The starting design is an antibody Fv set against a Pseudomonadota protein, a predicted enzyme related to lactoylglutathione lyase.

Target: MSQHEKLNYVEFGSTDLSATKAFFKAVFGWTFTDYGDQYTAFENQGLDGGFYQSDKVNTVENGGALLVLYSDSLAMTYDKVVNNGGTIVQDTFEFPGGYRFHFTEPSGNEFAVWSKTNS

Starting design: VH: QVQLVQSGAEVKKPGASVKVSCKASGYSTLIFLYNWMRQAPGQGLEWMGWINDDDGSTTYADKFQGRVTFTLDTSISTAYMELSRLRSDDTAVYYCARSLAQSFVLPGIFFIWGQGTLVTVSS VL: DVVMTQSPLSLPVTLGQPASISCRSSQSLLDSGGFTRLHWYLQKPGQSPQLLIYLASARFSGVPDRFSGSGSGTDFTLKISRVEAEDVGVYYCMQSLQEPPTFGQGTKLEIK

Structure prediction before any mutation:
């Protein structure tokens, strides 16, 4: 159920939808519903959302929003990101609430992962 | 794959009402518009309106305003179209079709259609 | 309402030959986000419509690559590079830029 004036949906461009889907499936266990070869939707990952075929992607350097995933094991998620075609763009750093790193998925969209510990 | 399954054919007399159901298979947290179209024998397609499966809000095409009502039963994933004060020229195949409501990219595109429901209005 | 005009309304084609269907809108179908809100459906004999092409040129899942859509603004074309027997039916263009969404009159493709 939608909640009044709350975040409800998120959309990203992707230069390679197949690579993007494969990455999020392998690293985070996401599943997708395809709408032809130009759009794919994901559900229940904190928000519903989609990726559409585009030459533009979302990065912090370009003023885009940073979406941050949580992990119980930052090190394990870090390894999955690297081993599945992700690129680390800010290596793990400490902040007052825990630890975080930033990565780009194979199409170039930037995300972060945080955890309470660096283990 | 999601399917839309509609209720069976109906024969009605002028002045009666008909209620057609459209049941979706599977579960999704995505928000859909259930669109209704009709096609008179040998004719093209005519849009009748939609119902939003999140909040039950509706839009009716002007031609049908005051005669058509869309409803939902979300517990069984079923949309309904009721057309009242039937006339012989309401004889048509009635289709439901689903579109994704939230996307900026996909709105208004009918990706999946029901099999159609023939409504025959005759005296 | 946006008027959609198709031509031809009847299209007899020899198997294996190309086919082309035109669709013209009474106004531009380009939206503010750069998407062209023109879609093509095929209704095979005795069946409900099925999506072929969306956003002017994107093929839907399972649609063979012999189908292609093109055009912009007000003029659009659906092409079939080599017609097969399974392509028989009525082809509709539809705009989704403005409510009500509106369909062309349909083009009946037949094998001669």

Antibody residues are labelled heavy or light and numbered sequentially along each chain. Heavy CDR-H3 lies against the target's Tyr9, Tyr35, Tyr39 and Tyr52 and hydrogen-bonds to its Asn8 and Glu11. CDR-H1 meets the target's acidic Glu43 and Asp48, CDR-H2 reaches its Ser2, and the light chain around CDR-L2 follows its stretch from Tyr35 to Gln38. All structures and binding changes here are computed, and none is confirmed by measurement.

The first variant, heavy D54Y, is disfavored by the calculation. Aspartate hydrogen-bonds to both the backbone and the side chain of target Ser2. Tyrosine keeps the backbone bond and rests against the serine, but this apparently does not repay the lost bond to its hydroxyl.

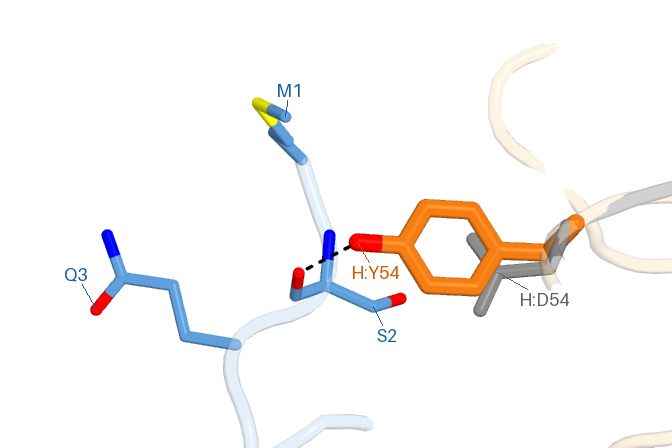
Heavy D54Y beside target Met1, Ser2 and Gln3, with the old side chain gray, the new one orange and target residues blue. Each close-up shows one of several predicted models, with close polar atoms joined by dashes; the description keeps to bonds found in a majority of the models.

Heavy V105I makes no real difference. Both side chains sit against target Tyr39 and Tyr52, so the extra carbon finds no new partner, and valine stays.

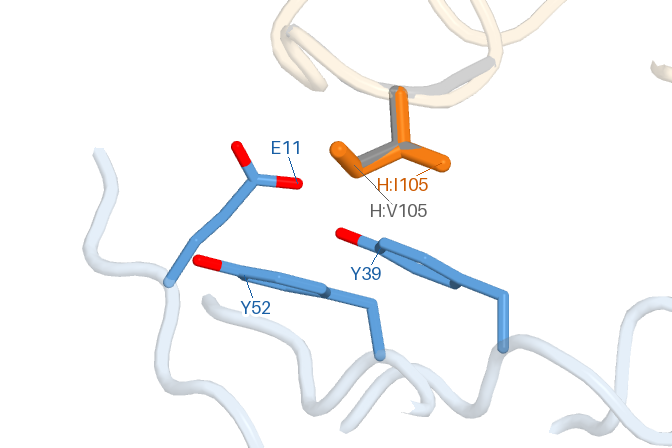
Heavy V105I with target Glu11, Tyr39 and Tyr52.

The swap heavy Q102H comes out about even and is not kept. Histidine reproduces glutamine's hydrogen bond to target Asn8 and its contact with target Tyr9, while also leaning on the asparagine. Elsewhere, light Tyr54 gains a bond to the backbone of target Asp37, and heavy Ser103 loses its bond to target Tyr39.

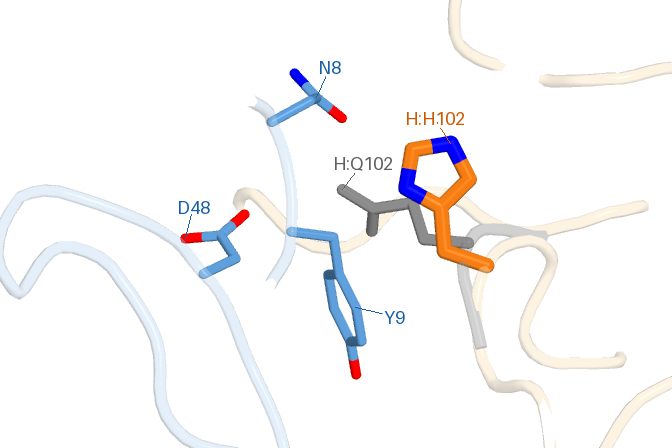
Heavy Q102H with target Asn8, Tyr9 and Asp48.

The calculation disfavors heavy I31Y. Isoleucine only grazes target Ser2 and Asn8, whereas tyrosine bonds to the backbone of target Met1 and Ser2 and lies against the methionine. Light Phe35 also picks up target Tyr52. These added contacts do not explain the result.

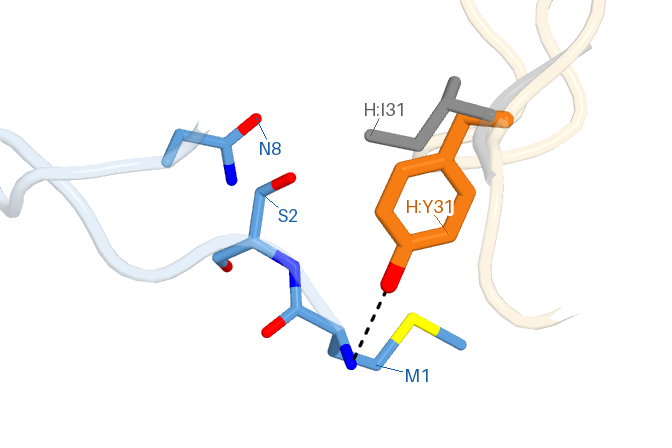
Heavy I31Y near target Met1, Ser2 and Asn8.

Heavy L30D is strongly disfavored. Leucine nestles against target Ala41, Glu43 and Asp48. Aspartate gives up that packing and, despite a backbone hydrogen bond to the glutamate, puts a negative charge beside both acids. Repulsion probably compounds the loss of nonpolar contact.

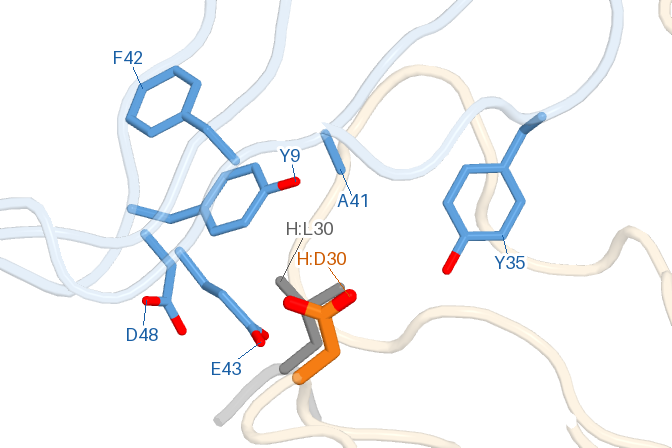
Heavy L30D among target residues including Ala41, Glu43 and Asp48.

On the light chain, the framework swap Y54L is disfavored. Tyrosine bonds to the backbone of target Tyr35 and covers target Gly36 and Gln38. Leucine, shorter and without a hydroxyl, hardly reaches target Tyr35, which suggests that this framework position is a working part of the interface.

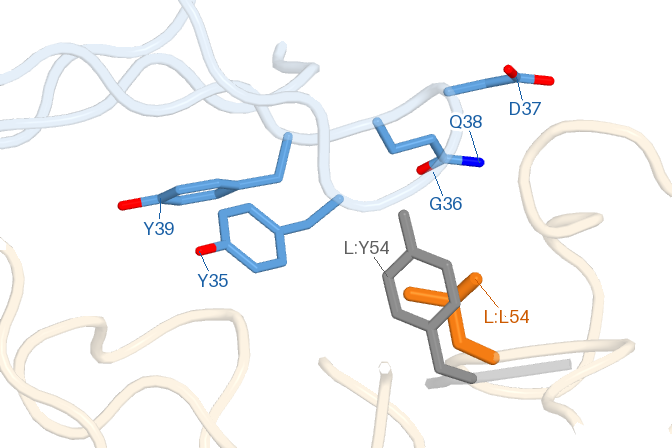
Light Y54L alongside target Tyr35 through Tyr39.

The variant carrying heavy F111I is also disfavored by the calculation. Either residue touches target Tyr35, so the difference may lie in the quality of the fit: a flat aromatic ring probably suits the tyrosine better than a branched aliphatic chain does.

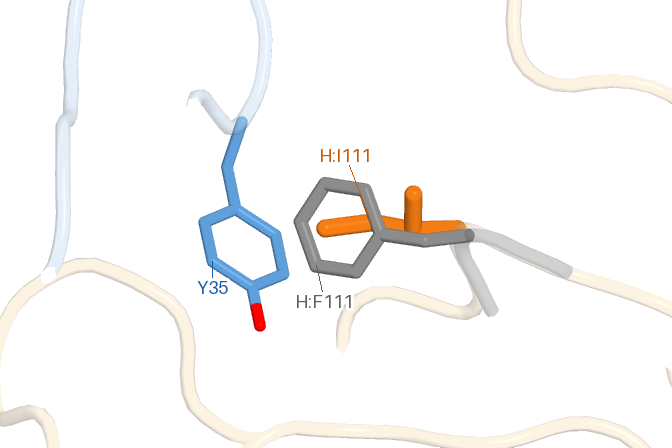
Heavy F111I next to target Tyr35.

With heavy T29P, the calculation again disfavors the swap. Threonine hydrogen-bonds to target Glu43 and Asp48 through its side chain, and to the glutamate through its backbone as well. Proline has neither a hydroxyl nor a backbone NH to donate and merely rests on the glutamate, a likely reason for the setback.

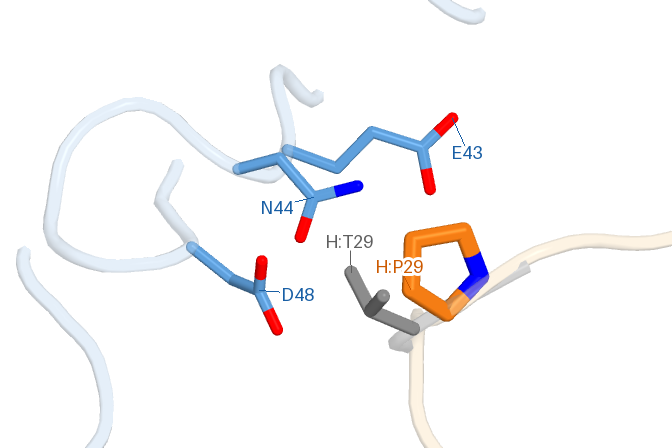
Heavy T29P with target Glu43, Asn44 and Asp48.

Heavy Q102V leaves predicted binding about the same. Valine keeps the contact with target Tyr9 but drops the hydrogen bond to target Asn8, and heavy Ser103 loses its bond to target Tyr39. Neither bond seems to count for much. The working design is still the starting sequence.

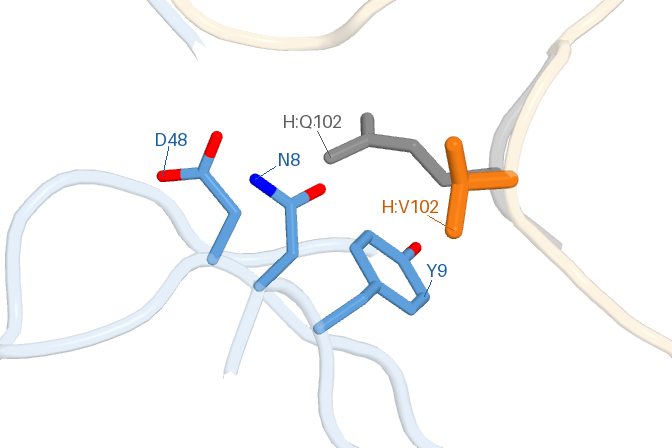
Heavy Q102V with target Asn8, Tyr9 and Asp48.

Heavy L100R is favored by the calculation. Leucine only brushes target Tyr9, while arginine hydrogen-bonds to it and lies against both it and target Tyr35. Arginine's length and flat, hydrogen-donating tip plausibly suit these rings. The swap enters the working design.

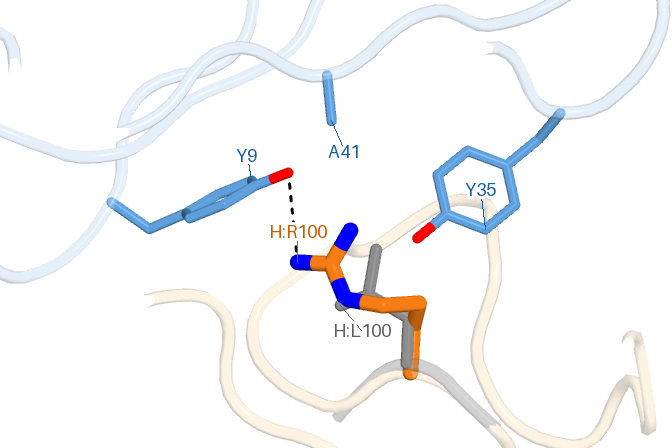
Heavy L100R with target Tyr9, Tyr35 and Ala41.

On that background, heavy F111Y is neutral, and phenylalanine stays. The ring still meets target Tyr35, while light Tyr54 gains contact with target Gln38 and heavy Arg100 loses its packing against target Tyr9. Set beside the isoleucine variant, this suggests that the ring matters and the hydroxyl adds little.

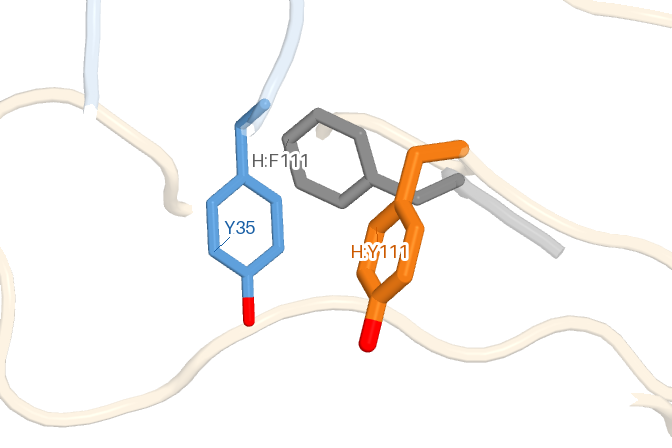
Heavy F111Y next to target Tyr35.

The calculation favors light A58H, which joins heavy L100R in the working design. Alanine simply touches target Gln38, and histidine adds a hydrogen bond to it. Other contacts shift too: heavy Leu30, heavy Ser103 and light Tyr54 gain packing, heavy Arg100 loses some, and light Ser61 loses its bond to the backbone of target Gly36. The gain may therefore reflect more than the new bond.

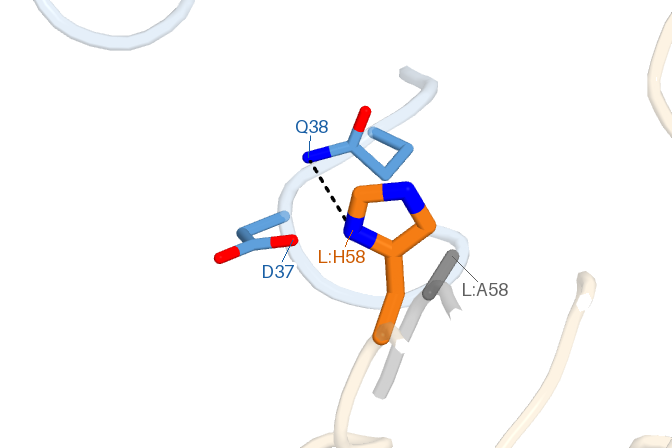
Light A58H beside target Asp37 and Gln38.

Heavy D54W is disfavored. Aspartate's hydrogen bonds and packing with target Ser2 vanish, leaving tryptophan in faint contact with target Gln3, and heavy Leu30 slips off target Ala41. As with tyrosine, a bulky ring seems a poor substitute for a small hydrogen-bond acceptor.

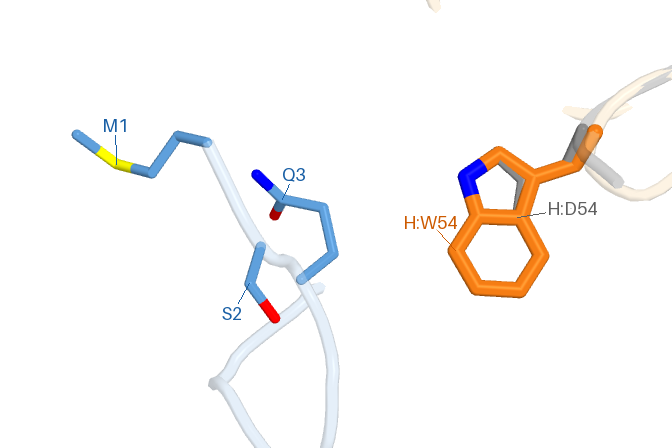
Heavy D54W beside target Met1, Ser2 and Gln3.

The swap heavy F104H is favored and is carried forward. Phenylalanine sits against target Glu11 and Tyr52 and bonds to the glutamate through its backbone. Histidine preserves all this and adds a side-chain hydrogen bond to the same acid, so a polar ring appears the better match.

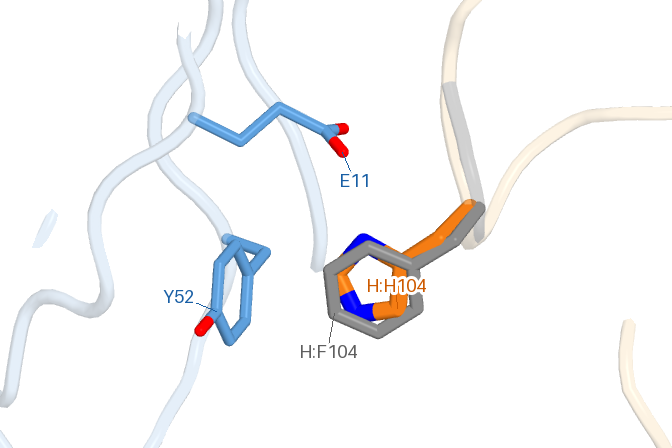
Heavy F104H with target Glu11 and Tyr52.

Light R59K is neither favored nor disfavored, so arginine remains. It scarcely reaches target Asp37, and lysine only skims target Gly36 and Asp37. Keeping the same charge at the rim of the interface presumably changes little.

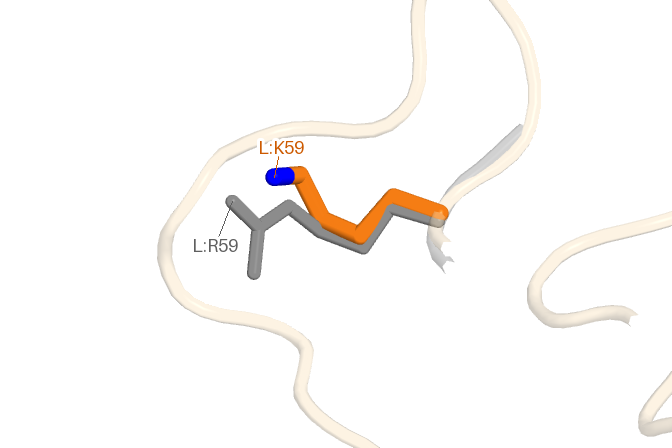
Light R59K, with no target residue close enough to be drawn.

The best design overall combines heavy L100R, heavy F104H and light A58H. The calculation strongly favors it over the start, and its interface is modelled with confidence.

Final design: VH: QVQLVQSGAEVKKPGASVKVSCKASGYSTLIFLYNWMRQAPGQGLEWMGWINDDDGSTTYADKFQGRVTFTLDTSISTAYMELSRLRSDDTAVYYCARSRAQSHVLPGIFFIWGQGTLVTVSS VL: DVVMTQSPLSLPVTLGQPASISCRSSQSLLDSGGFTRLHWYLQKPGQSPQLLIYLASHRFSGVPDRFSGSGSGTDFTLKISRVEAEDVGVYYCMQSLQEPPTFGQGTKLEIK

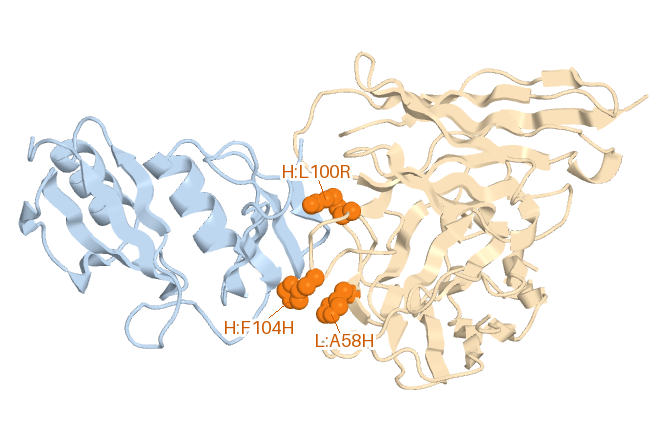
The final complex, with the target pale blue, the antibody pale orange and the side chains from heavy L100R, heavy F104H and light A58H as orange spheres.

Against this target, the predictions favor a CDR-H3 that covers the tyrosines while bonding to nearby polar groups. That means arginine at heavy 100 for target Tyr9 and Tyr35, histidine at heavy 104 for target Glu11, and an aromatic ring at heavy 111. Heavy 105 takes valine or isoleucine, next to the untested nonpolar contact from heavy Leu106, and heavy 102 accepts glutamine, histidine or valine.

Around that core, they favor a hydrogen-bond donor such as threonine at heavy 29 and nonpolar leucine at heavy 30, facing target Glu43 and Asp48, along with compact aspartate at heavy 54 for target Ser2. Tyrosine at light 54 and histidine at light 58 suit the stretch around target Gln38, although the final model shows that histidine packing without its hydrogen bond.

Above all, the predictions argue against negative charge at heavy 30. They also disfavor proline at heavy 29, tyrosine at heavy 31, large rings at heavy 54, and aliphatic replacements for the rings at heavy 111 and light 54.